Target, holo-ACP synthase from Nevskia: MPAACSSACRQRLPRFARRWRRLARRLERAHLIHGIGTDLLRIERCEELYARQGERALSKLLMPEERAAVPQAKSIGYAIARAFAAKEAFVKALGTGFHGVSYQDVGALREAKQRPRLIFSAAMRARLEALGIVQAHLSFTDEAGMIIAFVVLECGDGSPASRKMPG

Starting nanobody (VHH), numbered sequentially along the chain: EVQLVESGGGLVQPGGSLRLSCAASGFTISNSNVYWVRQAPGKGLEWVSEIRPLDGSIKYPDSVKGRFTISRDNAKNTLYLQMNSLRPEDTAVYYCAKSPDPSSNSVLQYRGQGTLVTVSS

Co-folded model of the target and the binder:
Amino acid sequence: MPAACSSACRQRLPRFARRWRRLARRLERAHLIHGIGTDLLRIERCEELYARQGERALSKLLMPEERAAVPQAKSIGYAIARAFAAKEAFVKALGTGFHGVSYQDVGALREAKQRPRLIFSAAMRARLEALGIVQAHLSFTDEAGMIIAFVVLECGDGSPASRKMPG
Amino acid sequence: EVQLVESGGGLVQPGGSLRLSCAASGFTISNSNVYWVRQAPGKGLEWVSEIRPLDGSIKYPDSVKGRFTISRDNAKNTLYLQMNSLRPEDTAVYYCAKSPDPSSNSVLQYRGQGTLVTVSS
């Protein structure tokens, strides 16, 4: 399957046909989806994990930024569940499995009055750039003791103008 | 407006040392995830060091661990990379990088113009 974020080599065409093809390529390649991932889990299982492993569960599963946010969560089990669901959903959206991906490479945070966001290690950001991924979206919902994370990874259209490379 | 300006690159013999600097403006480096990445000729981007904002923890890949040291001077809003025992495979353009604001869905990092390090006899 060709990489969704790469551009194909373009042929030279008559002037009006090149205009048509440029327009068509813009419409076809604007903000492609690299992948989508979801994960559903029971918050109670994360509470049980914490009961068995204590602080080891936190240090193992959470990035430092996520761990710093635990006191503000509804419960420790909830904090673990949100983080774990987000990381699993991200890995599914990425499509490569956990090979070369640590729980310390991706996390989920919510700043006050803001939507939840994925955060990444420097190593993961370099990898995402190599794959042509430019945006990552994260959403949660919870009901009946369960939580779902939903991740969408978007590619740019492959043109230099669509990349945000500030000087 | 976020700006990152790298300096300190140059030509050095194997076994030598260089110290890179990154002057930051438009944000406070102590409050941000800032790091160094490099790009060798014909290669993709490789992460080489990171200092985390909250706990100040420092991480290196095995390829540079023990040879490179990241540090920052918060008063000067400047990030440093001390590179010792340099090898030809360390030849690359080195970039100072900052993660995007948490309010953004962007995964693209901010980078400066880069500074070239050439390790050759």

All structures and binding outcomes here are computed predictions, and none comes from an experiment.

## Mutant 1: position 110

With tryptophan in place of Tyr110 in CDR3, the binder ranks worse than the parent sequence, which at this point is the starting design. Tyrosine rests against target Pro166, and the larger ring also reaches Met165. Elsewhere, however, binder Ser103 and Asn105 lose their hydrogen bonds to target Arg117, suggesting that the added bulk unsettles the rest of the loop.

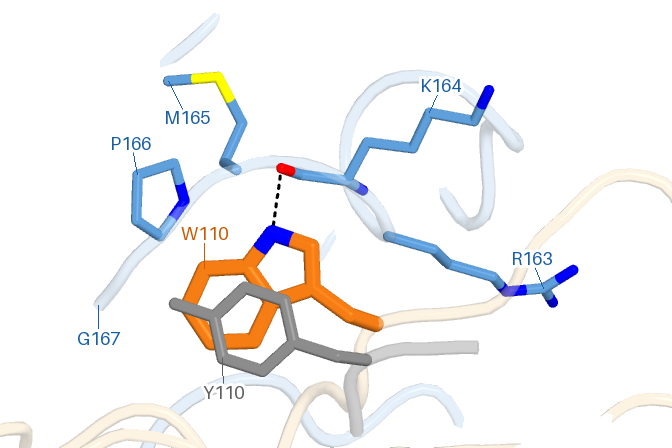
Tryptophan (orange) in place of Tyr110 (gray), with target residues including Met165 and Pro166 in blue. Each close-up shows one of several predicted models, with close polar atoms joined by dashes; the text follows the consensus of the predictions, so the two can differ.

## Mutant 2: positions 107 and 110

Tyrosine in place of Val107 and histidine in place of Tyr110, both in CDR3, give a mutant that ranks far worse. In the parent sequence, Val107 sits among target Phe120, Leu128 and residues Ile133 to Ala136, while its backbone hydrogen-bonds to Arg125 and Val134. The mutant has no reliable predicted placement. Tyrosine may overfill this largely hydrophobic site, though the histidine could also contribute.

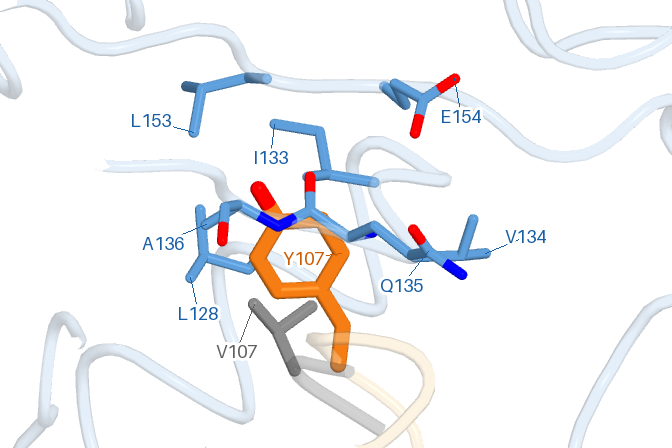
Tyrosine in place of Val107, overlaid on the parent pose near target Leu128, Ile133 and Val134.

## Mutant 3: position 100

Aspartate in place of Pro100 in CDR3 ranks far worse. Proline lies against target Arg125, and although aspartate could in principle pair with that arginine, no dependable complex emerges. The loop may need proline's rigidity or its nonpolar surface.

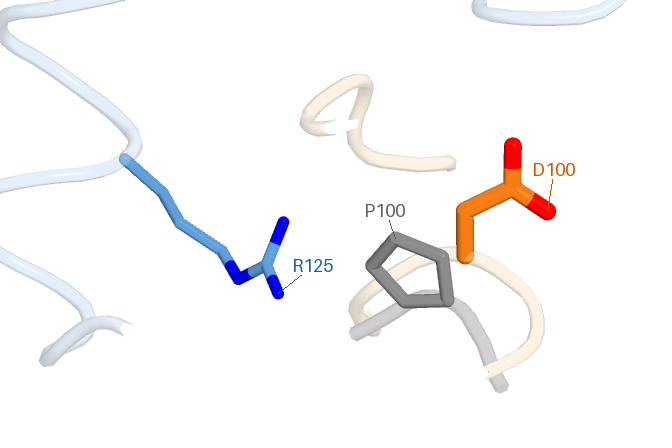
Aspartate in place of Pro100, beside target Arg125.

## Mutant 4: position 107

The mutant with phenylalanine in place of Val107 ranks far worse. Valine fits beside target Leu128 and Ile133, whereas phenylalanine leaves the binder's position uncertain. Both side chains are hydrophobic, so size or shape is the likely problem.

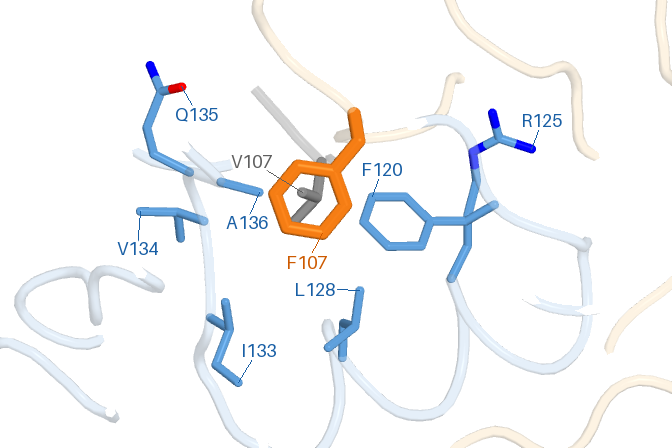
Phenylalanine in place of Val107, among target Phe120, Leu128, Ile133 and Val134.

## Mutant 5: positions 50, 52, 54 and 55

CDR2 takes tyrosine in place of Glu50, leucine in place of Arg52, arginine in place of Leu54 and tyrosine in place of Asp55, and the result ranks far worse. In the parent sequence, Glu50 touches target Ala122, Arg52 and Leu54 meet target Glu65, and Asp55 grazes target Pro64. The mutant cannot be placed with confidence. Removing Arg52's salt bridge to Glu65 may matter, but no single substitution can be blamed.

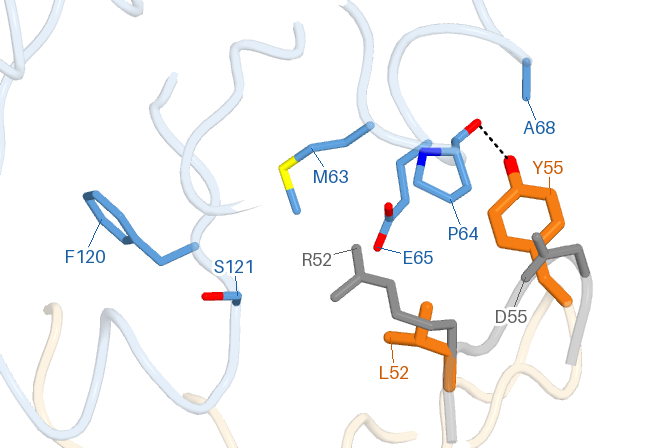
Leucine in place of Arg52 and tyrosine in place of Asp55, near target Pro64, Glu65 and Phe120.

## Mutant 6: position 54

Glutamine in place of Leu54 in CDR2 ranks about the same, so leucine stays. Glutamine keeps the contact with target Glu65 and adds one with Pro64. This spot on the target helix does not appear to require a hydrophobic partner.

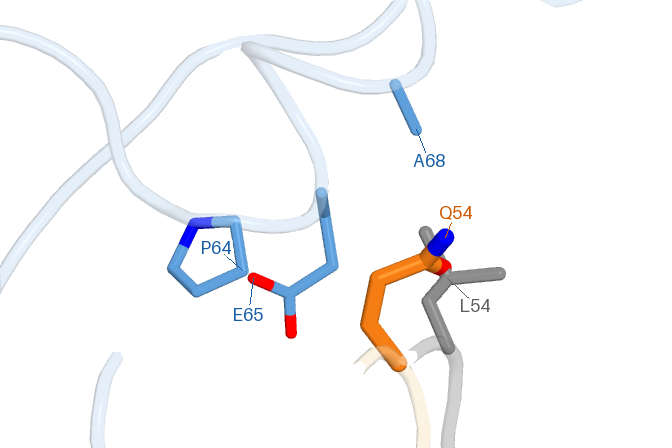
Glutamine in place of Leu54, with target Pro64, Glu65 and Ala68.

## Mutant 7: positions 52, 103, 108 and 110

This mutant combines tryptophan in place of Arg52, asparagine in place of Ser103, phenylalanine in place of Leu108 and proline in place of Tyr110. It ranks far worse. The substitutions remove the CDR2 salt bridge to target Glu65 and alter CDR3 residues that meet target Arg117, Val134, Arg163 and Pro166. Without a trustworthy structure, the cause remains open.

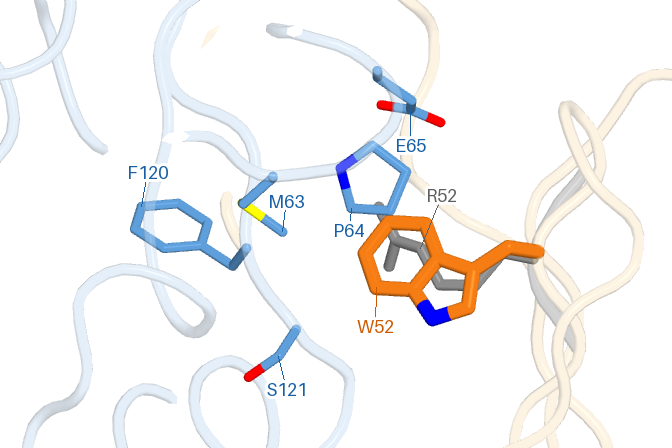
Tryptophan in place of Arg52, near target Pro64, Glu65 and Phe120.

## Mutant 8: positions 50, 55, 102 and 103

With valine in place of Glu50, histidine in place of Asp55 and tyrosine in place of both Pro102 and Ser103, the binder ranks far worse. In the parent CDR3, Pro102 brushes target Arg117 and the Ser103 backbone hydrogen-bonds to it. No clear binding mode is predicted for the mutant. Adjacent aromatic rings might crowd the loop, but the CDR2 changes could equally be responsible.

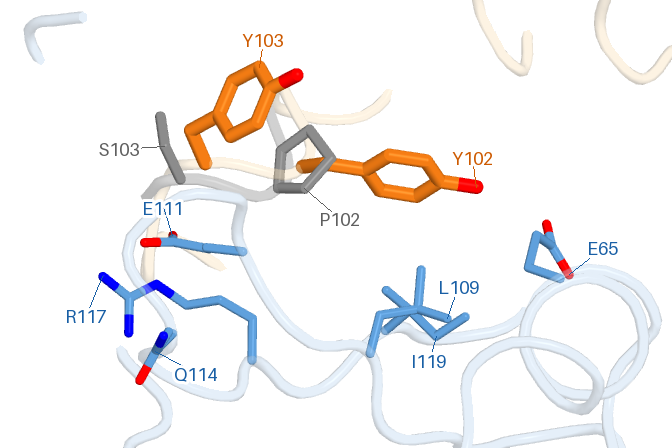
Tyrosines in place of Pro102 and Ser103, near target Glu111, Gln114 and Arg117.

## Mutant 9: position 107

Glycine in place of Val107 ranks far worse. The binder no longer has a well-defined position on the target. Glycine could still offer backbone hydrogen bonds, but it probably leaves the space beside target Leu128 and Ile133 empty and loosens the loop. Too little side chain appears as harmful here as too much.

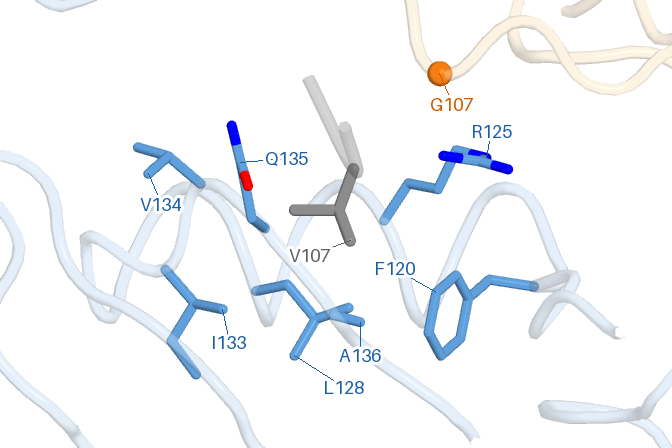
Glycine in place of Val107, overlaid on the parent pose among target Phe120, Leu128 and Ile133.

## Mutant 10: positions 54, 104, 108 and 109

Isoleucine in place of Leu54, threonine in place of Ser104, phenylalanine in place of Leu108 and glutamate in place of Gln109 together rank far worse. In the parent CDR3, Leu108 lies against target Val134 and Arg163, and Gln109 hydrogen-bonds to target Glu129. The new glutamate could repel Glu129, but the predicted complex is too uncertain to show this, and the substitution is not isolated.

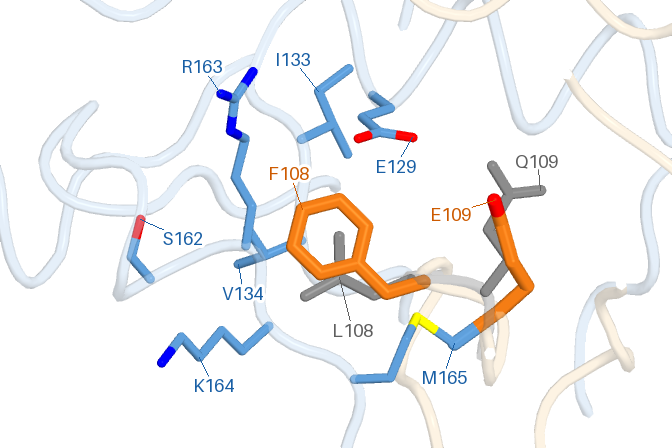
Phenylalanine in place of Leu108 and glutamate in place of Gln109, near target Glu129, Val134 and Arg163.

## Mutant 11: position 109

Serine in place of Gln109 in CDR3 ranks far better, and this mutant becomes the parent sequence. Like glutamine, serine hydrogen-bonds to target Glu129 through its side chain, and now the backbone does too. Binder Leu108 also settles against Glu129, while Val107 loses touch with target Phe120. The shorter side chain may let the loop approach the target helix more closely.

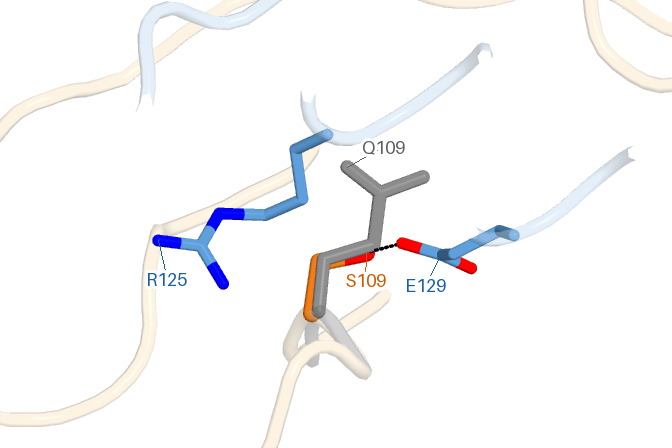
Serine in place of Gln109, with target Arg125 and Glu129.

## Mutant 12: position 54

With isoleucine in place of Leu54, the ranking is essentially unchanged, and the substitution is not kept. Isoleucine reaches target Pro64 and Ala68 as well as Glu65. As with glutamine, broader contact here brings no evident benefit.

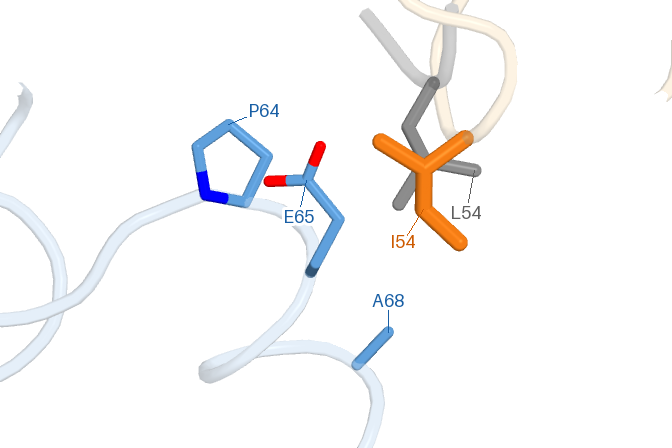
Isoleucine in place of Leu54, with target Pro64, Glu65 and Ala68.

## Mutant 13: positions 32, 54, 102 and 109

A mutant carrying alanine in place of Ser32, phenylalanine in place of Leu54, serine in place of Pro102 and glutamine in place of Ser109 ranks worse. Position 32 in CDR1 makes no lasting contact either way. Phe54 adds contacts with target Pro64 and Ala68, and Ser102 gains a backbone hydrogen bond to target Arg117 as Ser103 loses its own.

Target Glu129 loses its contacts with binder Leu108 and the backbone at 109, and binder Pro100 leaves target Arg125. Given mutant 11, the return to glutamine is a plausible cause, though it is not tested alone here.

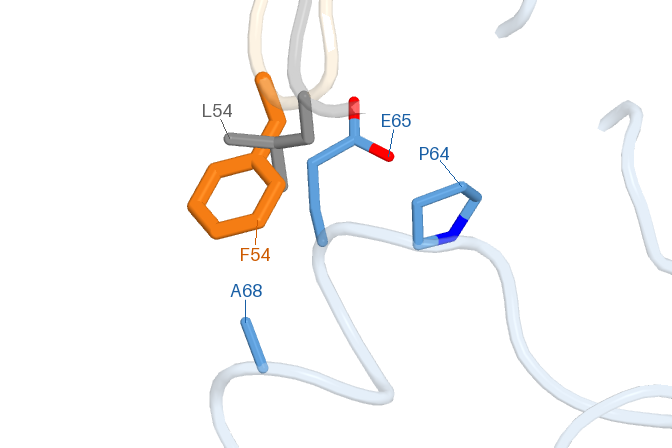
Phenylalanine in place of Leu54, with target Pro64, Glu65 and Ala68.

## Mutant 14: position 107

Isoleucine in place of Val107 ranks roughly level with the parent sequence, which keeps valine. Isoleucine preserves the backbone hydrogen bonds to target Arg125 and Val134 and extends the packing to Phe120 and Ala136. The site seems to accept a slightly larger branched aliphatic side chain without rewarding it.

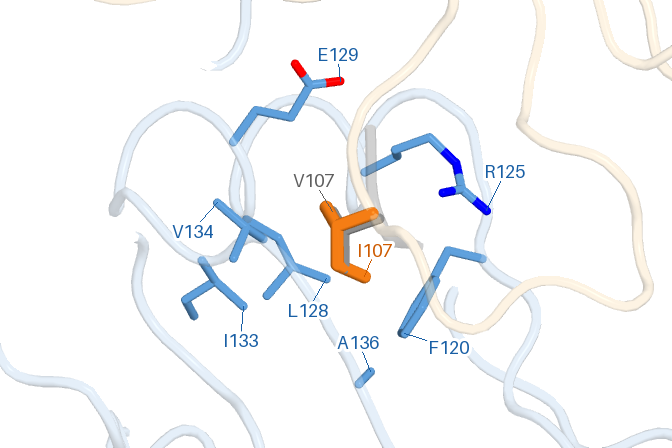
Isoleucine in place of Val107, among target Phe120, Leu128, Ile133 and Ala136.

## Mutant 15: positions 52 and 54

With asparagine in place of Arg52 and valine in place of Leu54, the binder ranks better, and both CDR2 substitutions join the parent sequence. Asn52 trades the salt bridge to target Glu65 for a hydrogen bond and touches target Pro64. Val54 contacts both residues, so compact side chains may suit this helix, although neither substitution can take the credit alone. Binder Ser109 loses its hydrogen bonds to target Glu129, which suggests that they are dispensable.

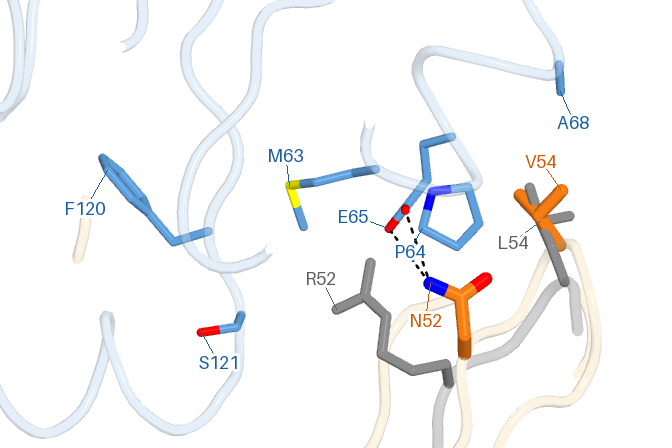
Asparagine in place of Arg52 and valine in place of Leu54, near target Pro64 and Glu65.

## Mutant 16: position 35

Tryptophan in place of Tyr35 in CDR1 ranks about the same and is not carried forward. Both rings rest on target Ala122, and tryptophan also reaches Arg125. Either aromatic appears adequate for this helix face.

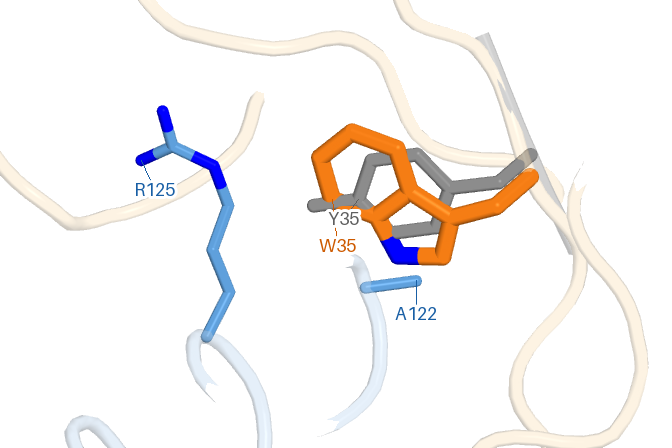
Tryptophan in place of Tyr35, with target Ala122 and Arg125.

## Mutant 17: position 55

Putting lysine in place of Asp55 in CDR2 makes the binder rank far worse. Both side chains lie against target Pro64, so the contacts do not explain the drop. Charge reversal or a change in the loop's preferred shape may be involved.

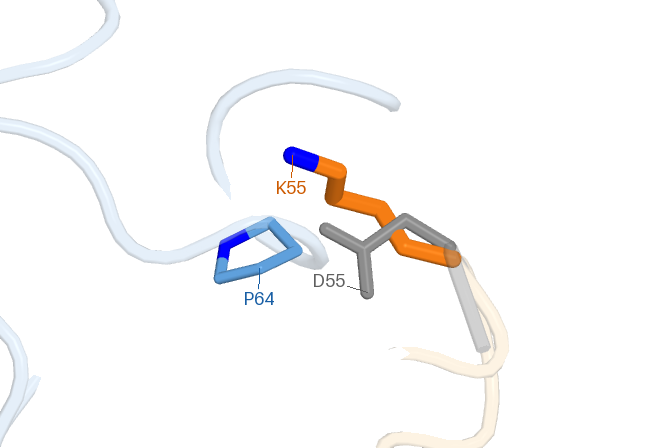
Lysine in place of Asp55, beside target Pro64.

## Mutant 18: positions 50, 99, 102 and 103

This mutant has aspartate in place of Glu50 in CDR2, with proline in place of Ser99, serine in place of Pro102 and glycine in place of Ser103 in CDR3. It ranks better, and all four substitutions are kept.

Asp50 and Pro99 still touch target Ala122 and Arg125, respectively, but without their predecessors' hydrogen bonds, and binder Tyr35 now reaches Arg125. Positions 102 and 103 give up their backbone hydrogen bonds to target Arg117. Ser102 instead bonds to target Glu111 and Gln114, while Gly103 makes only glancing contact. Moving the proline and adding glycine may reshape the loop toward these polar partners, but the individual contributions are unknown.

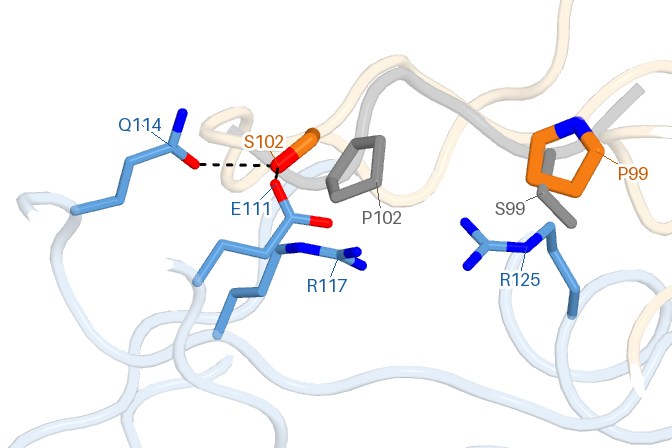
Serine in place of Pro102 and proline in place of Ser99, with target Glu111, Gln114, Arg117 and Arg125.

## The resulting design

Mutant 18 is the best design overall, ranking far better than the start with a confidently predicted interface. It carries Asp50, Asn52, Val54, Pro99, Ser102, Gly103 and Ser109.

Its sequence: EVQLVESGGGLVQPGGSLRLSCAASGFTISNSNVYWVRQAPGKGLEWVSDINPVDGSIKYPDSVKGRFTISRDNAKNTLYLQMNSLRPEDTAVYYCAKPPDSGSNSVLSYRGQGTLVTVSS

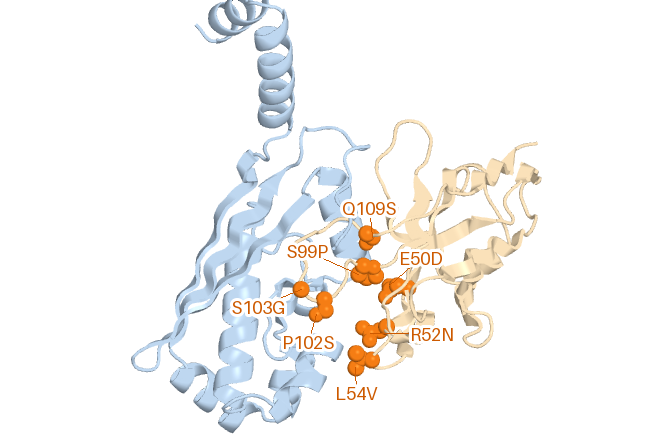
The whole complex, with the target in pale blue, the binder in pale orange and side chains that differ from the start as orange spheres.

## What this target wants from a binder

The predictions favor an interface centered on CDR3. Binder position 107 needs a compact, branched hydrophobic residue, valine or isoleucine, beside target Leu128 and Ile133. Its backbone and that of Asn105 pair with the target strand at Val134 and Ala136. Serine is strongly preferred to glutamine at 109, near target Glu129, which contacts binder Leu45 and Leu108 and forms a salt bridge with framework Arg111.

The target helix bearing Ala122 and Arg125 is covered by binder aromatics at 35 and 47 and prolines at 99 and 100. At target Pro64 and Glu65, the predictions favor binder Asn52 and Val54 as a pair, with Asp55 retained, although position 54 tolerates several side chains. Asp50, Pro99, Ser102 and Gly103 are supported only as a set.

The predictions argue against aromatics or glycine at binder position 107, aspartate at 100, lysine at 55 and, less strongly, tryptophan at 110. Enlarging a side chain simply to touch more of the target brings no predicted gain at 35, 107 or 110.